# Side-chain changes in an antibody Fv directed at a Gnk2-homologous domain

## The starting design

The starting design was an antibody Fv modelled against a Gnk2-homologous domain-containing protein from Asteraceae. All structures and binding outcomes described here were predicted computationally, not measured.

Target sequence: MTRWCYYRWQMVVVAFMFMVFLTTPVTSQPQTNILITACSQANHTNLQNFYANLNSTFQDVRTQLSNNNTYFATAEQTRNSEAVYVMGQCRNYMSTMDCVACFDFADRVIRVCAGANGGRVVLDGCFLSFLSC

Starting Fv: VH: EVQLVESGAEVKKPGSSVKVSCKASGGTFSDYEFSWVRQAPGQGLEWMGGIDLLTDTTNYAQKFQGRVTITADRSTSTVYMELSGLRSEDTAVYYCARASSPYSLLLYALWGRGTLVTVSS VL: QSVLTQPPSASGTPGQRVTISCSGSSSKGLSSFVYWYQQLPGTAPKLLIYRDNKRPSGVPDRFSGSKSGTSASLAISGLRSEDEADYYCATVYLRGLELVFGGGTKLTVL

A model of the two together, with the target as the first chain:
Amino acid sequence: MTRWCYYRWQMVVVAFMFMVFLTTPVTSQPQTNILITACSQANHTNLQNFYANLNSTFQDVRTQLSNNNTYFATAEQTRNSEAVYVMGQCRNYMSTMDCVACFDFADRVIRVCAGANGGRVVLDGCFLSFLSC
Amino acid sequence: EVQLVESGAEVKKPGSSVKVSCKASGGTFSDYEFSWVRQAPGQGLEWMGGIDLLTDTTNYAQKFQGRVTITADRSTSTVYMELSGLRSEDTAVYYCARASSPYSLLLYALWGRGTLVTVSS
Amino acid sequence: QSVLTQPPSASGTPGQRVTISCSGSSSKGLSSFVYWYQQLPGTAPKLLIYRDNKRPSGVPDRFSGSKSGTSASLAISGLRSEDEADYYCATVYLRGLELVFGGGTKLTVL
Repeated sequence: MTRWCYYRWQMVVVAFMFMVFLTTPVTSQPQTNILITACSQANHTNLQNFYANLNSTFQDVRTQLSNNNTYFATAEQTRNSEAVYVMGQCRNYMSTMDCVACFDFADRVIRVCAGANGGRVVLDGCFLSFLSC
Repeated sequence: EVQLVESGAEVKKPGSSVKVSCKASGGTFSDYEFSWVRQAPGQGLEWMGGIDLLTDTTNYAQKFQGRVTITADRSTSTVYMELSGLRSEDTAVYYCARASSPYSLLLYALWGRGTLVTVSS
Repeated sequence: QSVLTQPPSASGTPGQRVTISCSGSSSKGLSSFVYWYQQLPGTAPKLLIYRDNKRPSGVPDRFSGSKSGTSASLAISGLRSEDEADYYCATVYLRGLELVFGGGTKLTVL
């Protein structure tokens, strides 16, 4: 059941990444222009488990992107039967510092989807998406 | 069960500053965004700014940039708003509000009753 | 000039359906989610609608929101005398993470 949810999310996320990252020009600053913000129609039913799993997975992705020459990261958390899947990506020309700064802004923006069981933010420098099942 | 209690009404002179407090009780504090919204007599609502305690970040409405400072004290579960360079048009009820859930931003389901700040010469 | 434009007043009779509009009037118009707040006289605002058309727990389903392009609407069906209040739309400027309110609509129940 949770793997089906993940596969659908992956397909949508990959399609949006390719459309936006391939067509967006490089800019010197800011690399946090918002291109797309989307929230799922369905809302969460168990907010505490969701927030715990979401915070854990976002921190995991952030930690991976903080490593040298890492531009793509995924994380999942399935504790308490509330699966959360997160993907983050930076453009491959960004420094580690700029990638993490872009991710941190995307993290703040995606929180306008509060209540939704999925969301995605596309900035000109990075991409962040989550899905909860 | 969760309540926001603002500090008492104040009367201030033009050119001075005011610092209003908002104490949160009956719930978790550290994972929420808190904001300040004011309303001048007979006027509409104005969002002034917020502090997101999950990420320790602040955002201010452009109108108040440079005049407003929002801070928090986690040990007392209290959020503060300081507005400087007061003018008569700053006379308003100042509301404290909290985000509806720890994950949300800019969505306020919990409000204090407001506190009146009067600026008069 | 407000970024969000609402009519200053609206009215209806009990049982009617009333709509209150909210439209973007500049480049910072309704490019993101719309929220609606109710403010009864002498009270703090109350959240009615979030993310265009979602109702928080405890808000009756006779309140509904919709958004199309740069315009949004709050609809109140089965109008009641206790619905007499000020109604504010709001939107998020995602770049600055700012909330912006419309000018408000005073609803009178005749």

Residues are numbered sequentially along each chain. The prefixes H: and L: mark the binder's heavy and light chains, and unprefixed residues belong to the target.

CDR-H3 lay across the helical residues Y51, R108 and R111 and reached A114 in the adjoining loop, while CDR-H2 hydrogen-bonded to R108. In the light chain, CDR-L1 rested on C39, CDR-L2 bonded to Q41, N43 and A114, and CDR-L3 met T32, T37 and the helix around V109. Each round altered the best design so far, termed the template, and only improvements were carried forward.

## Round 1: H:T55Y and H:S104Y

When H:T55Y and H:S104Y were introduced into the starting design, predicted binding weakened. H:Y55 reached D107 and R108, and H:Y104 extended the serine's contact with A114 to Y51 and G115. Hydrogen bonds from H:N59 to R108 and from L:R95 to the T32 backbone were lost, however, perhaps because accommodating the rings shifted the interface.

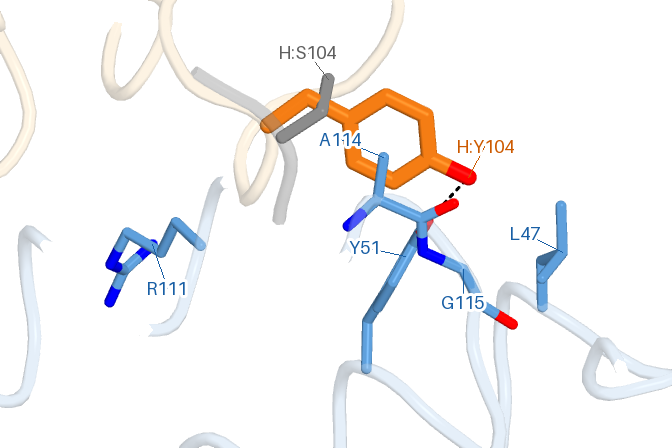
H:S104Y near L47, Y51, R111, A114 and G115, with the old side chain gray, the new one orange and target residues blue. Dashes in these pictures mark polar contacts in a single prediction; the text goes by what most predictions agree on, which may be fewer bonds.

## Round 2: H:T57Q and L:R95F

The binder was altered by H:T57Q and L:R95F, and its modelled grip loosened. Glutamine still lay against R108 but lacked the threonine's hydrogen bond, while phenylalanine gave up the arginine's bonds to T32 and found no lasting partner. Either polar loss could have been responsible.

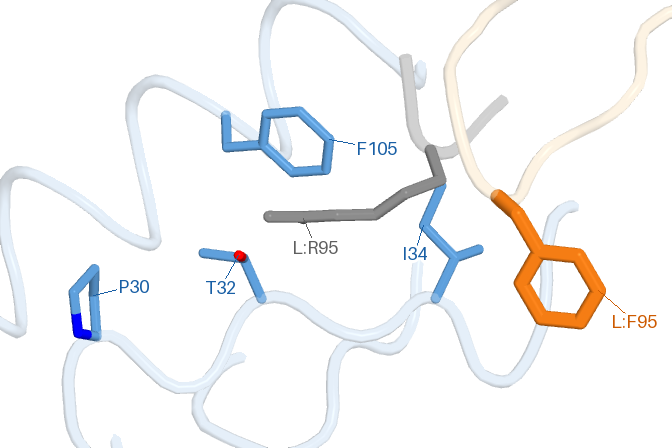
L:R95F beside P30, T32, I34 and F105.

## Round 3: H:S101M

With H:S101M included, the binder was predicted to outbind the template. This CDR-H3 position traded a hydrogen bond to Y51 for packing against L47, Y51, A114 and G115. The longer, nonpolar side chain probably filled the space between helix and loop better, and it was retained.

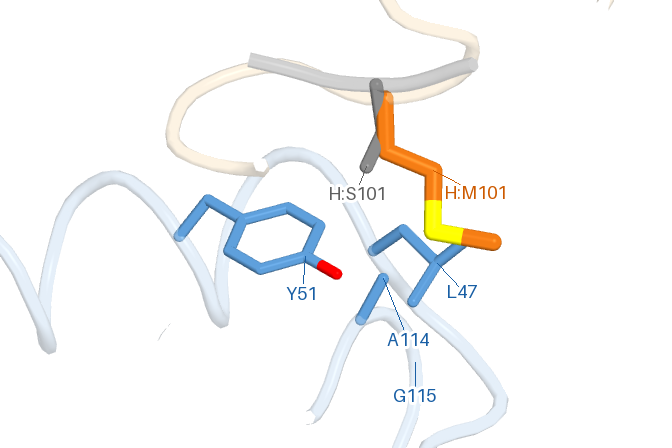
H:S101M among L47, Y51, A114 and G115.

## Round 4: L:R51L and L:L94H

When L:R51L and L:L94H entered the template, computed binding fell sharply. L:R51 had bonded to N43 and the backbone of S40 and A114, and L:L94 had touched V112. The variant could not be placed reliably, so its contacts were unknown, although a leucine side chain cannot supply such bonds.

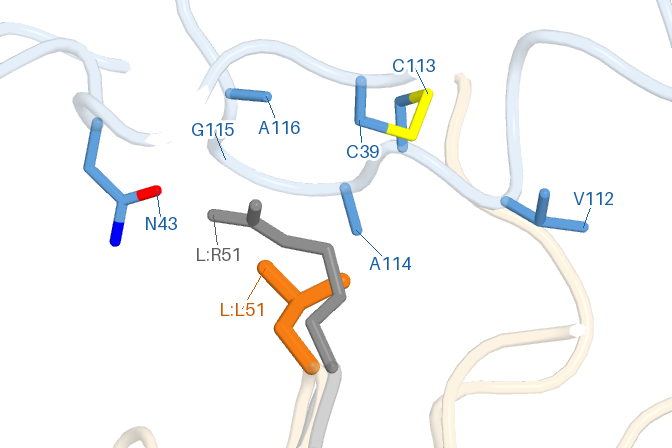
L:R51L, overlaid on the earlier design's pose, with C39, N43 and V112 to A116.

## Round 5: H:N59Q and L:R95S

The changes H:N59Q and L:R95S left the predicted grip as it was. Glutamine gained a hydrogen bond to R108 without evident benefit. In this template L:R95 only grazed I34 and its surroundings, as did serine, which may explain why the arginine was dispensable.

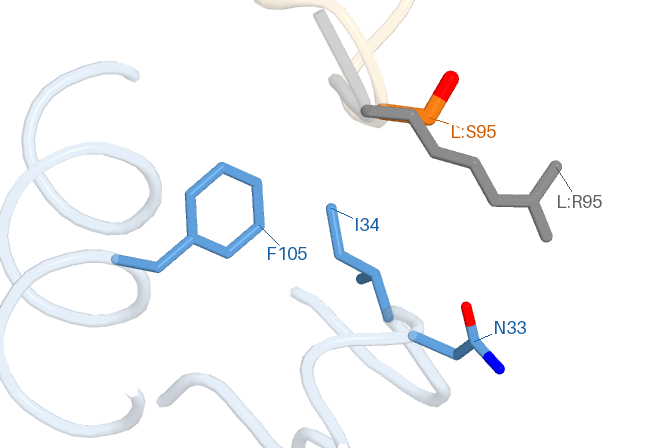
L:R95S near the target's N33, I34 and F105.

## Round 6: H:M101Y and H:A109G

Carrying H:M101Y and H:A109G, the binder was expected to outperform the template. Tyrosine kept the methionine's partners, and neither residue at H:109 held a target contact. New packing appeared elsewhere, including H:L107 against A114. Either the ring's fit or glycine's backbone freedom may have helped CDR-H3 settle, and both changes were kept.

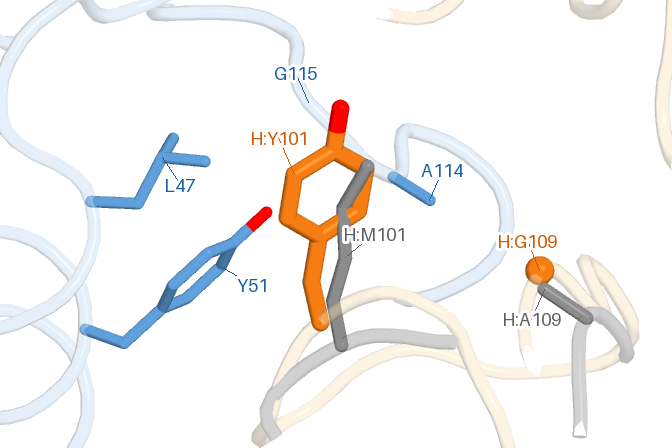
H:M101Y and H:A109G with L47, Y51, A114 and G115.

## Round 7: H:L54S and L:F33N

When H:L54S and L:F33N were introduced, predicted binding improved. Serine gave up the leucine's contact with N55, and asparagine in CDR-L1 replaced packing on C39 and V112 with a hydrogen bond to the V112 backbone. H:D52 lost a salt bridge to R108, but H:Y101 reached H44 and L:R51 bonded to the Q41 backbone. The smaller residues may have allowed closer seating against these loops, and both joined the template.

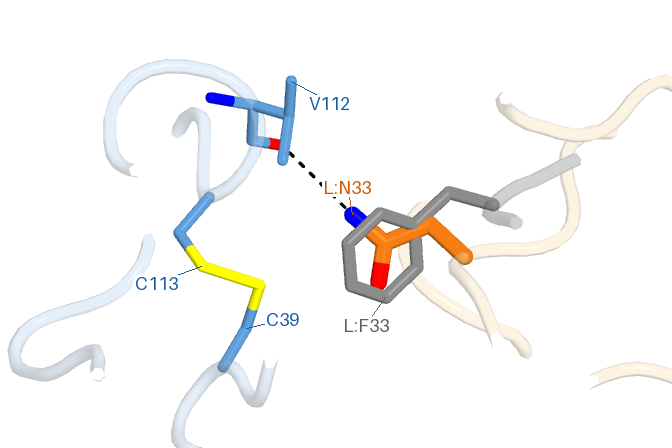
L:F33N beside C39, V112 and C113.

## Round 8: H:P102W and H:S104Y

The binder was altered by H:P102W and H:S104Y, which greatly loosened its modelled grip. Both rings met Y51, but the proline's contact with L47 and the serine's bond to Y51 disappeared. H:Y101 also lost H44, A114 and G115, suggesting that bulky neighbours had displaced it.

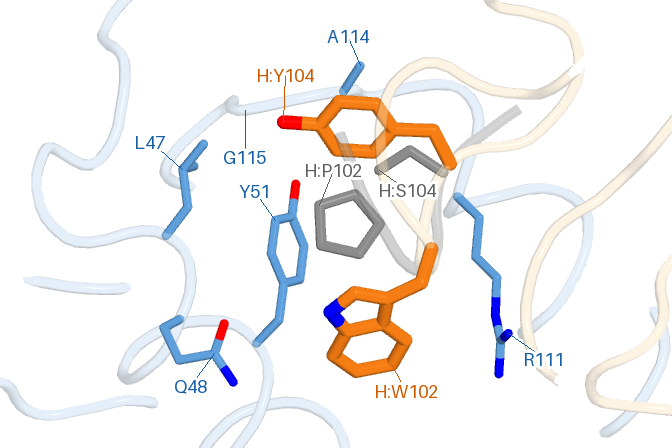
H:S104Y and H:P102W with L47, Q48, Y51, R111, A114 and G115.

## Round 9: H:Y103D and L:L97I

With H:Y103D and L:L97I, the binder was predicted to underperform the template. Aspartate stayed against Y51 and added hydrogen bonds to N55 and, through its backbone, R111. Isoleucine preserved the packing on R108 and V109, although L:L94 lost I34. Removal of the aromatic ring was a plausible cause, but this pair did not isolate it.

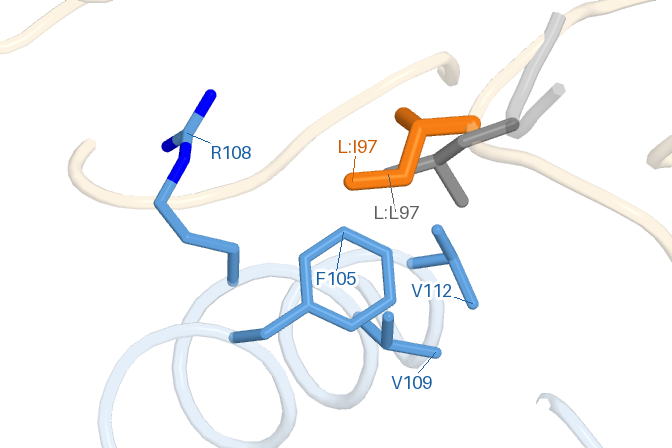
L:L97I against F105, R108, V109 and V112.

## Round 10: H:Y103L

When H:Y103L was introduced alone, computed binding weakened. Leucine still touched Y51 and gained a backbone hydrogen bond to R111, so the contacts did not explain the decline. A flat ring may simply have suited the surface at Y51 better.

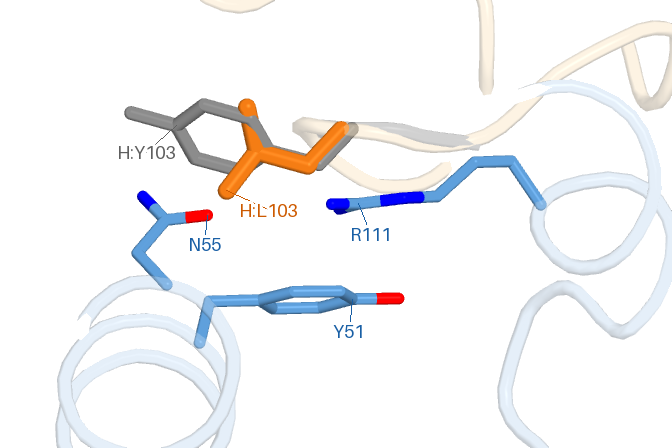
H:Y103L near Y51, N55 and R111.

## Round 11: L:R51W

The binder received L:R51W, and its predicted grip became far looser. Tryptophan packed against C39, C113, G115 and A116 and bonded to the V112 backbone, but the arginine's bonds to N43 and the backbone of S40, Q41, A42 and A114 vanished. These loops apparently needed the hydrogen-bond donors of a guanidinium group more than added packing.

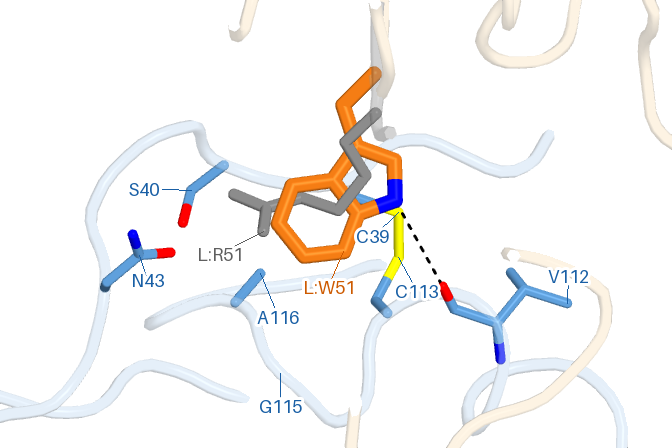
L:R51W among C39, S40, N43, V112, C113, G115 and A116.

## Round 12: H:S104D

With H:S104D included, the binder was expected to track the template closely. Aspartate preserved the serine's bond to Y51 and contact with A114, and added a bond to the G115 backbone. The cost of partly burying a charge may have offset that gain.

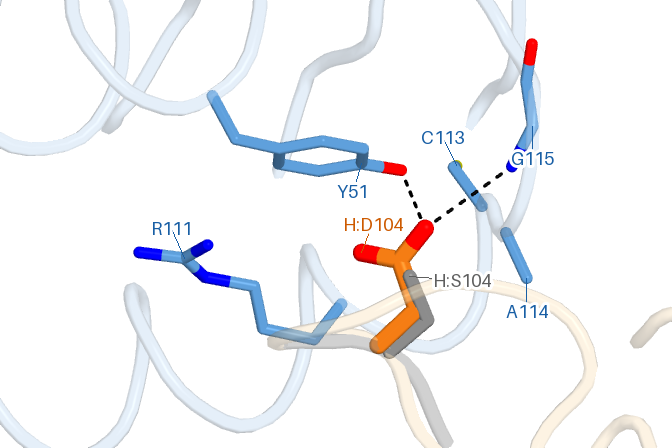
H:S104D beside Y51, R111, C113, A114 and G115.

## Round 13: H:Y101F and L:N53L

When H:Y101F and L:N53L were introduced, predicted binding was essentially unchanged. Phenylalanine retained H44, L47, A114 and G115, though not Y51. In CDR-L2, leucine packed against Q41, which asparagine had only brushed, while L:K54 lost its packing there, possibly an even exchange.

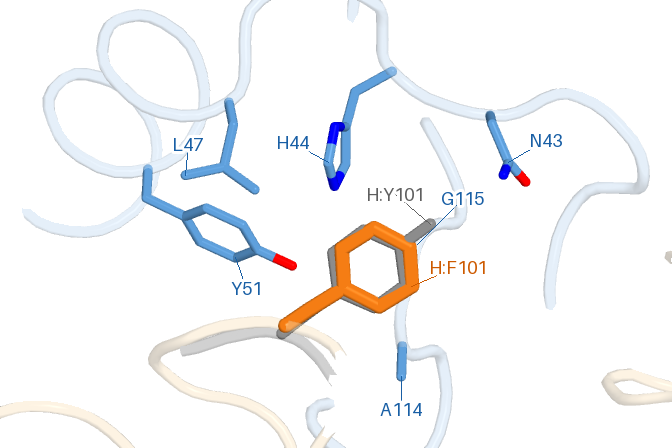
H:Y101F with N43, H44, L47, Y51, A114 and G115.

## Round 14: H:A99T and H:Y101F

The binder was altered by H:A99T and H:Y101F, and its modelled grip stayed about the same. Neither residue at H:99 engaged the target, and phenylalanine kept all the tyrosine's partners. The hydroxyl at H:101 thus appeared to contribute little.

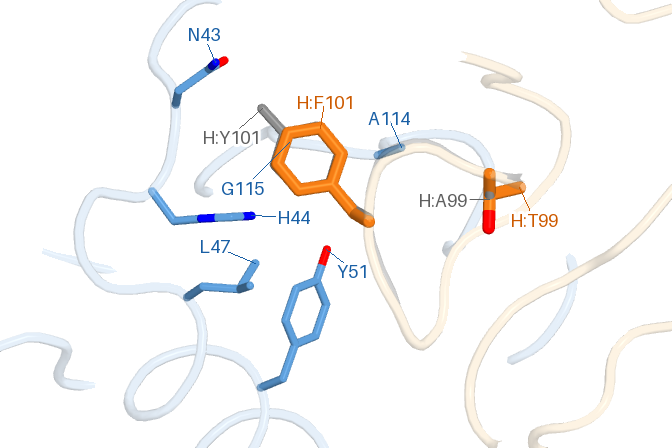
H:Y101F and H:A99T with N43, H44, L47, Y51, A114 and G115.

## Round 15: H:Y101G

Bearing H:Y101G, the binder was predicted to fall far below the template. Glycine held none of the ring's contacts, H:P102 lost L47, and H:S104 lost Y51 and A114. The ring therefore seemed both to fill the site and to position its neighbours.

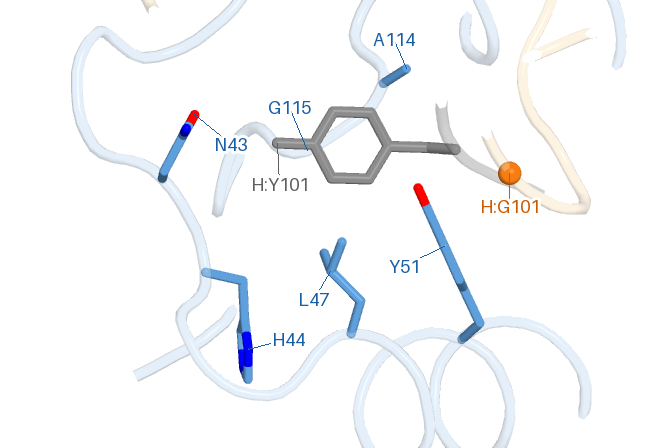
H:Y101G among N43, H44, L47, Y51, A114 and G115.

## Round 16: H:T57L and L:L97I

When H:T57L and L:L97I were introduced, computed binding scarcely moved. Leucine rested on R108, which threonine had only skimmed, and isoleucine kept R108 and V109. H:N59 gained a bond to R108 while L:L94 lost I34. This region appeared tolerant of modest nonpolar changes.

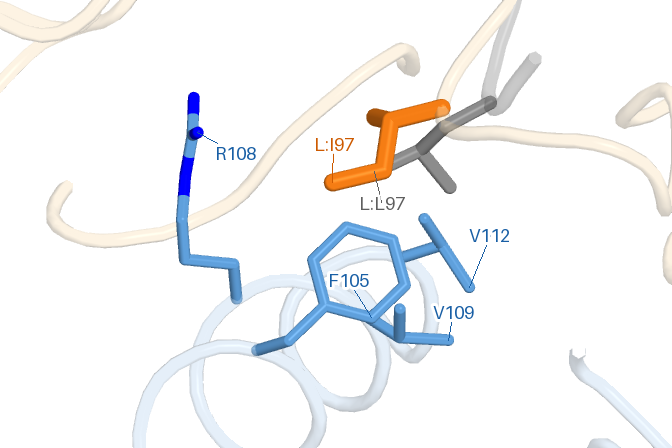
L:L97I beside F105, R108, V109 and V112.

## The final design

The best design was the template from round 7, carrying H:L54S, H:S101Y, H:A109G and L:F33N. It was predicted to bind far better than the start, with a confidently modelled interface.

Final Fv: VH: EVQLVESGAEVKKPGSSVKVSCKASGGTFSDYEFSWVRQAPGQGLEWMGGIDLSTDTTNYAQKFQGRVTITADRSTSTVYMELSGLRSEDTAVYYCARASYPYSLLLYGLWGRGTLVTVSS VL: QSVLTQPPSASGTPGQRVTISCSGSSSKGLSSNVYWYQQLPGTAPKLLIYRDNKRPSGVPDRFSGSKSGTSASLAISGLRSEDEADYYCATVYLRGLELVFGGGTKLTVL

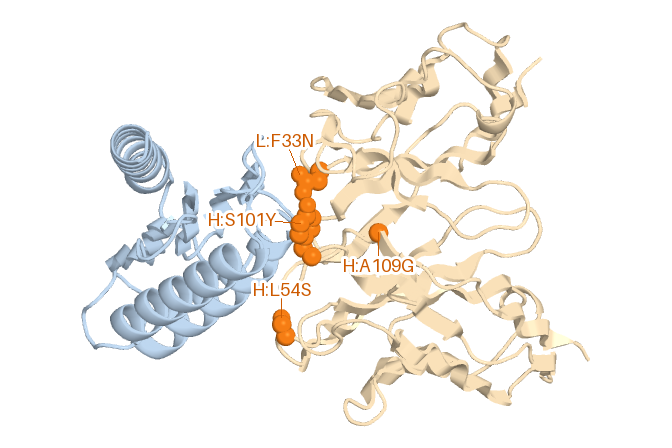
The final complex, with the target pale blue, the binder pale orange and side chains that differ from the start as orange spheres.

## What the target wants from a binder

The predictions favored two anchors. One was a large hydrophobic side chain at H:101, either tyrosine or phenylalanine, lodged among H44, L47, Y51, A114 and G115. The other was arginine at L:51, donating hydrogen bonds to N43 and the surrounding loop backbones.

Around these, the favored design had proline at H:102, tyrosine at H:103, a small hydrogen-bonding residue at H:104 and an aliphatic residue at L:97 against R108 and V109. Asparagine at L:33 and serine at H:54 helped as a pair, and glycine at H:109 was tested only alongside H:M101Y.

The predictions argued against emptying H:101, replacing L:R51 with a hydrophobic residue or removing the ring at H:103. Both pairs that included tyrosine at H:104 also fared poorly, and extra contacts with R108 brought no predicted gain.